Interviewer: The target is a DUF4279 domain-containing protein from Xanthomonadaceae: MSSSVCYASLAIYAKHDREAEIVDLLGSAPSLAGERRGTFSCIYSTRDVLEHASVEEHVQYLQEKFSDSTQALTRLSDEGCEIRVWIYFGVAQVNRAFVLQDGFIKWLSLFNADVCVDAWVELES

The starting binder is a nanobody, numbered sequentially along its chain: QVQLQESGGGLVQPGGSLRLSCAASGSTSDLANAGWYRQTPGNQRELVATISLRRITNYADSLKGRFTISRENAENTVYLQMNSLKPEDTAIYYCKYAAWRNSHDFDDYWGQGTQVTVSS

This is the structural model for those sequences.
């Protein structure tokens, strides 16, 4: 029995609304975009896109989806956008692990992206 | 915490038009992207159109030119204008809003669905 909630997102943060440009450059509409507390964000989420997938499969999906957009992401980073991959990671058992493969890490480094893990303990009553 | 109320569905003859509306109420300050989806029995729910707060739109390729999504942000309402309706457009139409949960994630809120029937 494994209650293994996980998914991932690519987030692009900017100082002002660049939504139309980002959509043009990346060729797809974000799951959510808007300005909140002085920061503009575009979020490309894998939630509800993959069923029963591992963290590794979620981040592979993001890399494949945006593989042709690497230069656009690099440009956005060079222009001052902050780019982040979020990993959403629930732990139902004593432990749980995932691996970020070398190719994914190298890909993120091209546009100075970081990774943040939003982790929680899943409780059963 | 966000409630969606759809309206505007019904029975229409081929070639006719309908305008669907979806009004959001409750805790609406974090609403962002909205959209319309449709579903026929035995099939997956499919995208019809989406619209951002800045009114950037996206349409399913097969529907481009016949359907128009719009929104009135002051009233938290999204609309779908459907023209030149065909029998294959018969479906339950659902609205969706995405809302920020925090700085990096969001929740989806779905309407109850409204039936559109195009008689042949």

Designer: Every structure and every effect on binding here comes from computation rather than experiment.

Interviewer: Would swapping the binder's N33M and I56R likely compromise its hold on the target?

Designer: Unlikely; the hold probably stays the same. In CDR1, methionine still touches target L32 but cannot make asparagine's hydrogen bonds to the backbone of target P30 and A33. In CDR2, R56 gives up target A20 for a salt bridge with D17. Binder R54 gains a bridge to target E35, while binder S52 loses its bond to E19. The exchanges seem to cancel, and the starting design remains the parent.

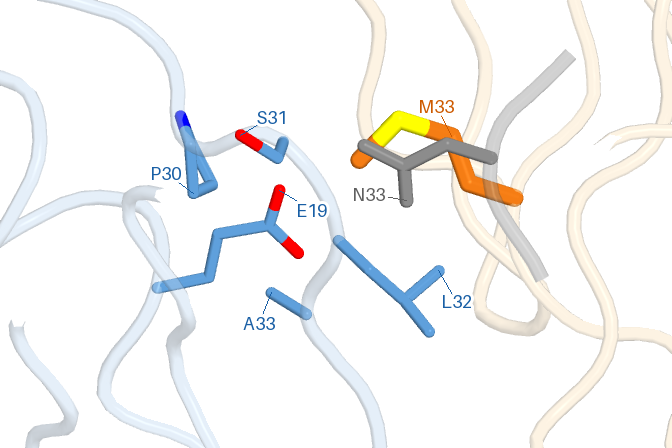
N33M near target P30, L32 and A33, with the old side chain gray, the new one orange and target residues blue. Here and below, any dashes link polar atoms that lie close in one sampled model; the text follows the consensus of the predictions, so the two can differ.

Interviewer: Is W100R with S103K, both in CDR3, harmful or helpful?

Designer: Neither, the prediction suggests, so the parent stands. Tryptophan lies across target L32, A33, G34, R36, S41 and I43. Arginine covers less but hydrogen-bonds to S41 and the G34 backbone, which may compensate. K103 puts a positive charge near target R84, at no evident net cost.

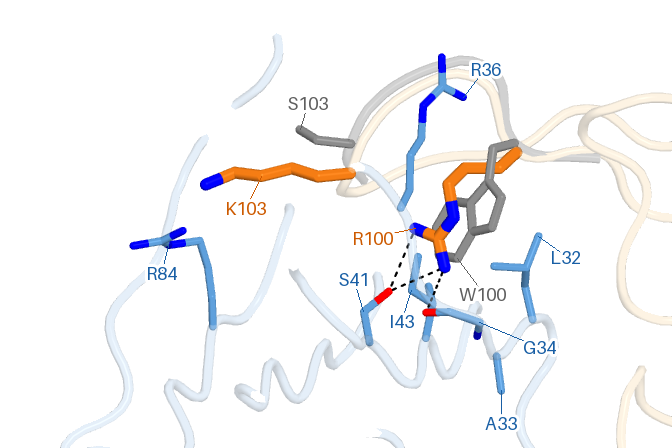
W100R and S103K with target L32, G34, R36, S41 and R84.

Interviewer: State whether D105R is favourable or unfavourable for binding.

Designer: Favourable, as modelled, and this mutant becomes the parent. The CDR3 aspartate had a hydrogen bond to target Y7 and a salt bridge to R47. Arginine bridges to target D118 instead, keeps contact with Y88 and reaches W120. A long cationic side chain plausibly suits an acid beside aromatic rings. Binder R101 also no longer sits near the like charge of target R47.

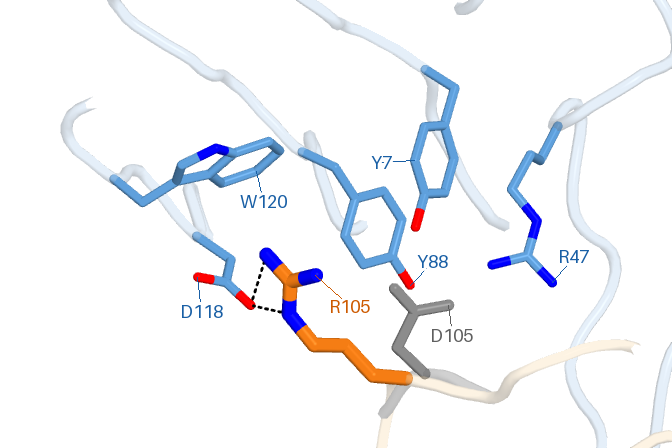
D105R with target Y7, R47, Y88, D118 and W120.

Interviewer: Would D30N with R105D likely compromise the hold?

Designer: Yes, it is predicted to loosen, so neither swap stays. D105 returns to target Y7 and R47, abandoning D118 and W120, and binder R101 is near R47 again. In CDR1, neutral N30 cannot keep aspartate's salt bridge with target R36. Undoing the arginine probably hurts, but the share due to D30N is unclear.

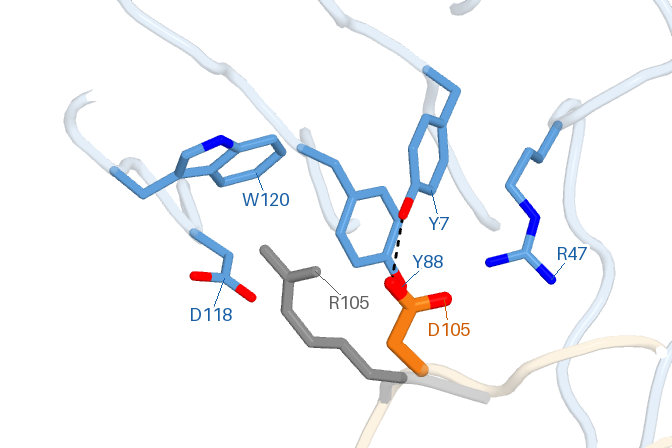
R105D with target Y7, R47, Y88, D118 and W120.

Interviewer: Is S103G with F106Y harmful or helpful?

Designer: Harmful, by prediction, and the parent is unchanged. Y106 keeps phenylalanine's contacts with target S31, L32, I43, S45 and R47, adding a hydrogen bond to S45. G103 loses the backbone hydrogen bond that serine makes to target Y13 in this parent. Glycine may let the loop move too freely, though this pair alone cannot assign blame.

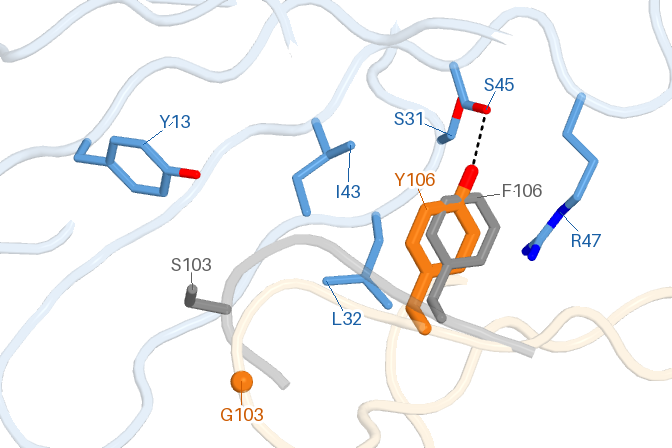
F106Y and S103G with target Y13, L32, I43, S45 and R47.

Interviewer: Is S103T by itself favourable or unfavourable?

Designer: Neither; it looks neutral in the model and is not kept. Threonine preserves the backbone bond to target Y13, so its extra methyl group seems to be tolerated.

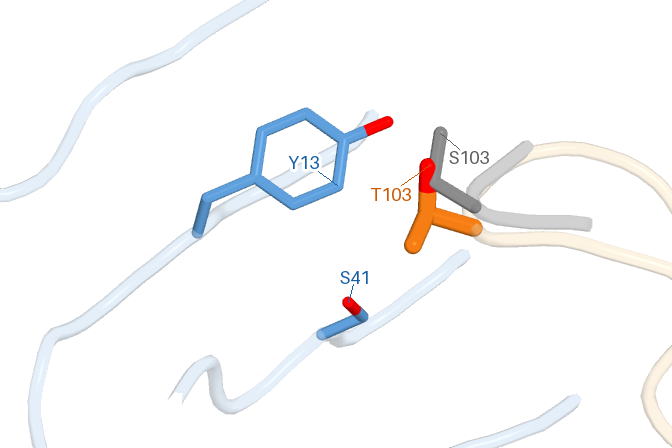
S103T with target Y13 and S41.

Interviewer: Would D30N with R105N likely weaken the hold?

Designer: Yes, a weaker hold is expected, and the parent stays. N105 hydrogen-bonds to target Y7 and D118 and touches Y88, but it has no charge for a salt bridge and misses W120. N30 again loses the bridge to target R36. Either loss could contribute.

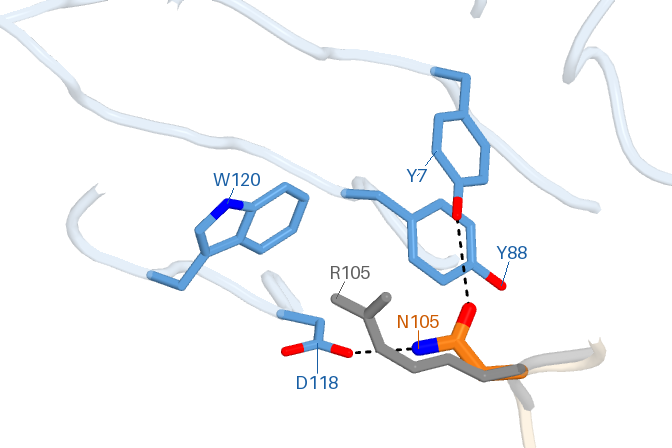
R105N with target Y7, Y88, D118 and W120.

Interviewer: Is F106Y alone harmful or helpful?

Designer: Neither, going by the prediction, so it is not adopted. Tyrosine loses target I43 but keeps the other ring contacts and the backbone bond to R47. That points to glycine at binder position 103 as the likelier problem in the earlier pair.

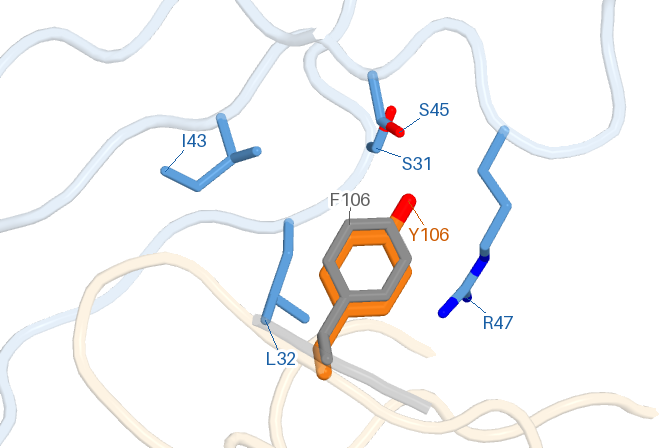
F106Y with target S31, L32, I43, S45 and R47.

Interviewer: State whether L53R with F106W is favourable or unfavourable.

Designer: Predicted favourable, and both enter the parent. W106 lies against target L32, I43, S45 and R47 and keeps the backbone bond to R47, though it leaves S31. Position 53, in CDR2, makes no lasting contact with either side chain. The larger ring may fill its site better, but the contacts do not explain the gain, and neither swap can take sole credit.

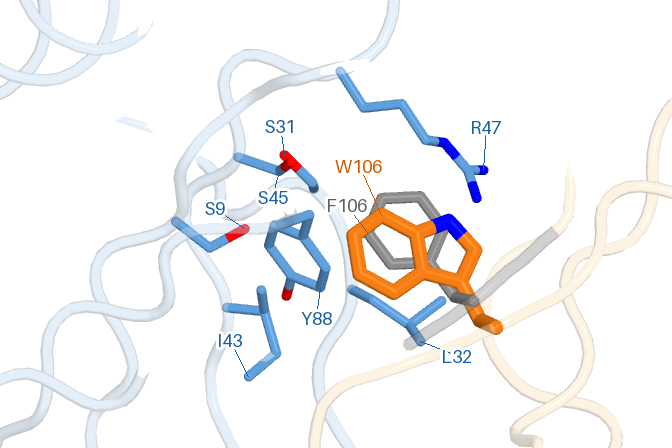
F106W with target S31, L32, I43, S45 and R47.

Interviewer: Would R54Y with S103G likely compromise the hold?

Designer: Yes, severely in the prediction, so both are dropped. The parent's R54 forms a salt bridge with target D17, and its S103 bonds to Y13 through the backbone. The mutant has no reliable modelled placement, so its contacts are unknown. Glycine at 103 is again suspect, but the bulky tyrosine could also be responsible.

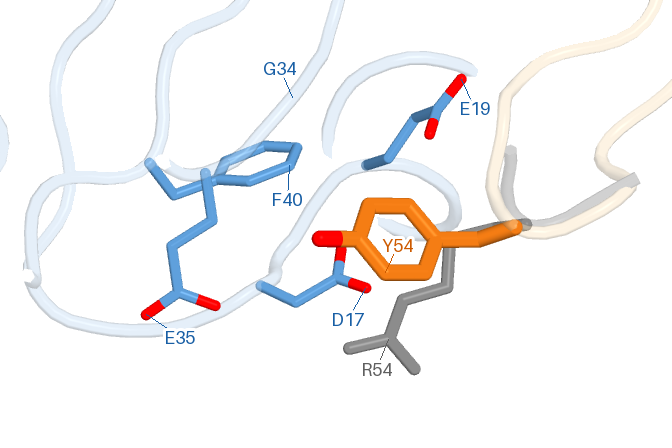
R54Y with target D17, E19 and E35.

Interviewer: Is D30T with N33L harmful or helpful?

Designer: Harmful, the model indicates, and the parent stands. T30 loses the salt bridge to target R36. The parent's N33 bonds to the backbone of target S31 and touches L32, whereas leucine only grazes them. This stretch may prefer polar partners, although the earlier mutant with methionine at 33 came out even.

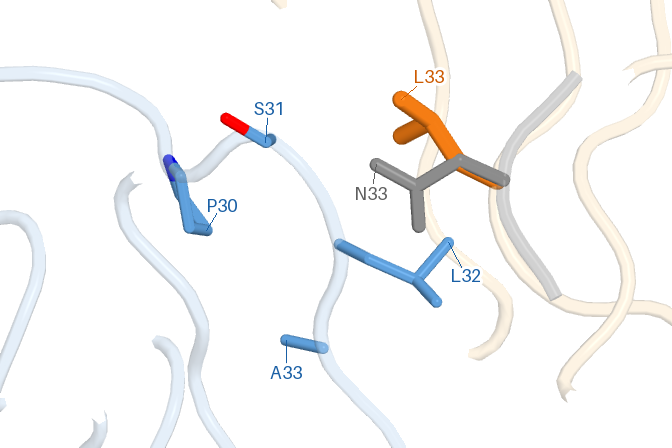
N33L with target P30, S31, L32 and A33.

Interviewer: Is H104Q with W106Q favourable or unfavourable?

Designer: Strongly unfavourable, as computed, and not kept. In CDR3, H104 nestles against target W86 and Y88, hydrogen-bonding to D118 and, through its backbone, to Y88. W106 covers target L32 and I43. Flexible, polar glutamines probably replace those rings poorly, but the modelled complex is too uncertain to show how.

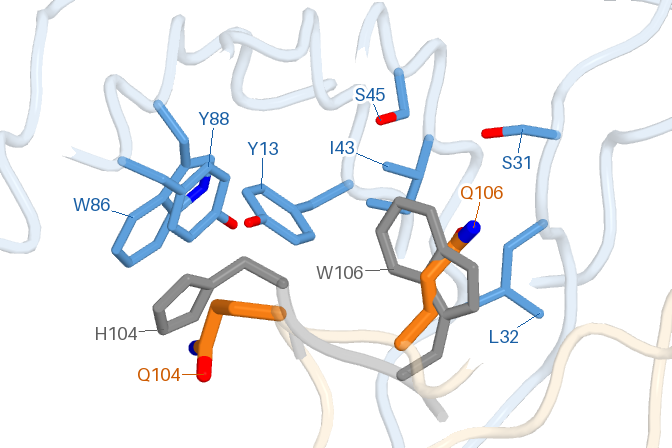
W106Q and H104Q with target L32, I43, W86 and Y88.

Interviewer: Would A32L with N33D likely loosen the hold?

Designer: Yes, a large loss is predicted, so the parent remains. The new leucine keeps alanine's contact with target L32 and adds G34, but aspartate lacks asparagine's donor group and loses the bond to the target S31 backbone. Binder D30 also loses target R36, and binder S52 and I56 both lose E19. Bulk or charge here may displace CDR1 and CDR2 together.

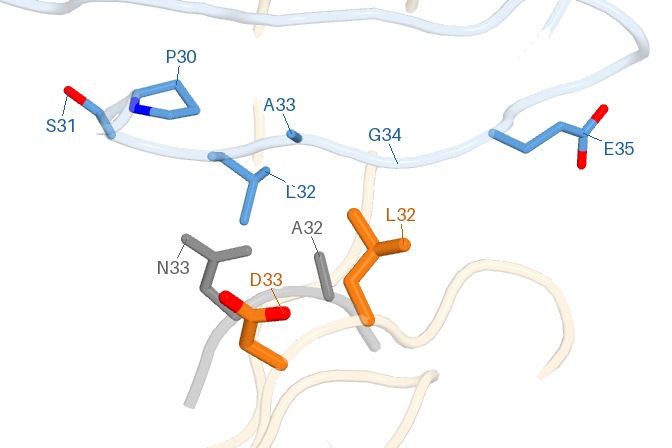
A32L and N33D with target S31, L32, A33 and G34.

Interviewer: Is R105D with W106F harmful or helpful?

Designer: Very harmful, by prediction, and both are discarded. These swaps restore the starting residues. D105 trades the bridge to target D118 for one to R47, and F106 touches target S31 but loses I43. Binder R101 is again close to target R47. The result fits the preference for arginine at 105, without isolating tryptophan's contribution.

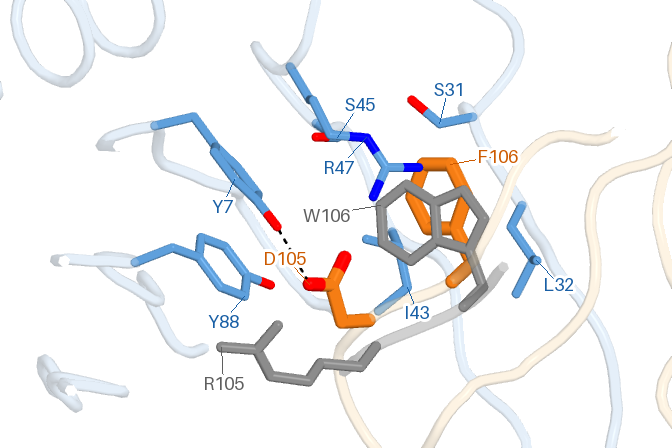
W106F and R105D with target Y7, L32, I43, R47 and Y88.

Interviewer: State whether H104F with W106Y is favourable or unfavourable.

Designer: Strongly unfavourable in the model, which finds no dependable arrangement for the complex. The parent stays. Phenylalanine keeps a ring but cannot make histidine's side-chain hydrogen bond to target D118. Tyrosine at 106 was tolerated earlier, which makes H104F the stronger suspect, although it then replaced phenylalanine rather than tryptophan.

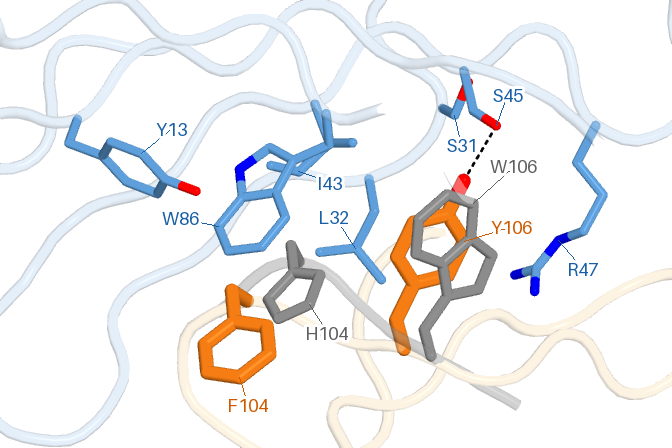
W106Y and H104F with target L32, I43, R47 and W86.

Interviewer: Would R54G with S103T likely compromise the hold?

Designer: Unlikely; it would probably tighten, and this mutant becomes the parent. G54 gives up the salt bridge and only brushes target D17 and E19. T103 keeps serine's contact and backbone bond with target Y13. Binder N33 regains its bond to the target A33 backbone, and binder W100 regains G34. Since S103T was neutral in an earlier parent, the smaller residue at 54 may help the loops settle, but that is an inference.

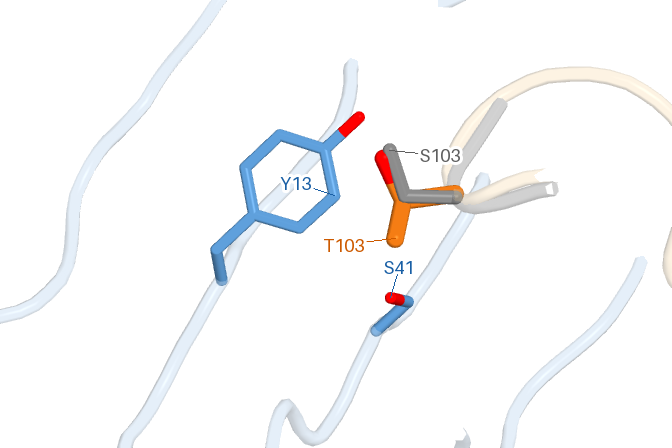
S103T with target Y13 and S41.

Interviewer: Is H104M harmful or helpful?

Designer: Harmful, according to the prediction, so histidine stays. Methionine touches target Y13, I43 and W86 but loses the hydrogen bonds to Y88 and D118. Binder T103 takes over those bonds and lets go of Y13, while binder W106 loses I43. The loop seems to rearrange without recovering what histidine provides.

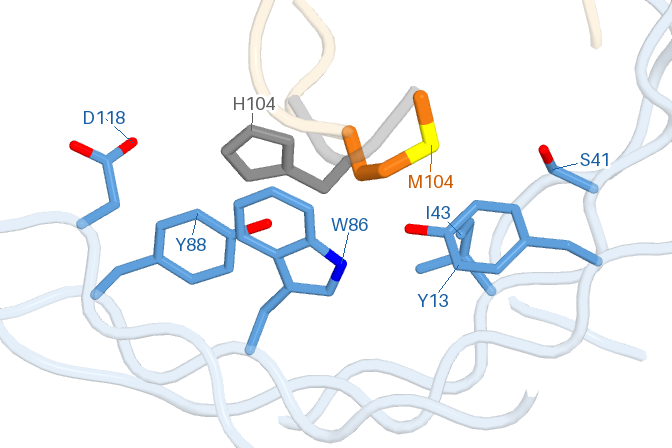
H104M with target Y13, I43, W86, Y88 and D118.

Interviewer: Which design comes out best overall?

Designer: The one carrying L53R, R54G, S103T, D105R and F106W, predicted with a confident interface to bind far better than the start: QVQLQESGGGLVQPGGSLRLSCAASGSTSDLANAGWYRQTPGNQRELVATISRGRITNYADSLKGRFTISRENAENTVYLQMNSLKPEDTAIYYCKYAAWRNTHRWDDYWGQGTQVTVSS

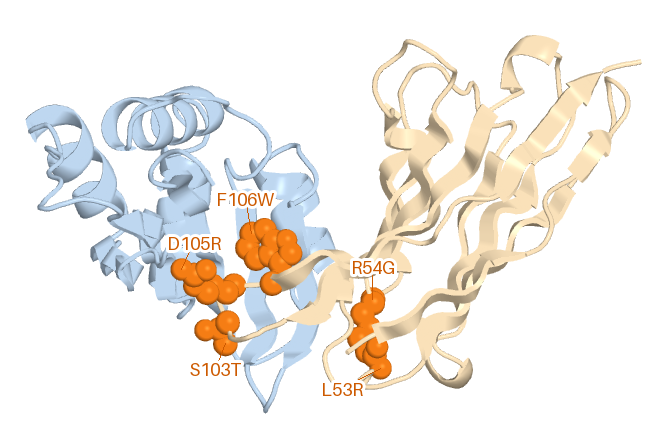
The final complex, with the target pale blue, the binder pale orange and side chains that differ from the start as orange spheres.

Interviewer: What does this target want from a binder?

Designer: The predictions favour an interface carried mainly by CDR3. They prefer histidine at 104, combining a ring against target W86 and Y88 with a hydrogen bond to D118, and arginine at 105, pairing with D118 beside Y88 and W120. Position 106 suits an aromatic over target L32 and I43, with tryptophan in the best design. Serine or threonine at 103 keeps the backbone bond to target Y13. W100 covers a broad patch, though a mutant with arginine there fared similarly.

In CDR1, they favour keeping D30 opposite target R36, a small residue at 32 and asparagine at 33, although that evidence comes from paired swaps. In CDR2, S52 and I56 meet target E19, while the bridge from 54 to target D17 appears dispensable.

They argue against replacing H104, putting aspartate or asparagine at 105, using glycine at 103, or combining bulk at 32 with negative charge at 33.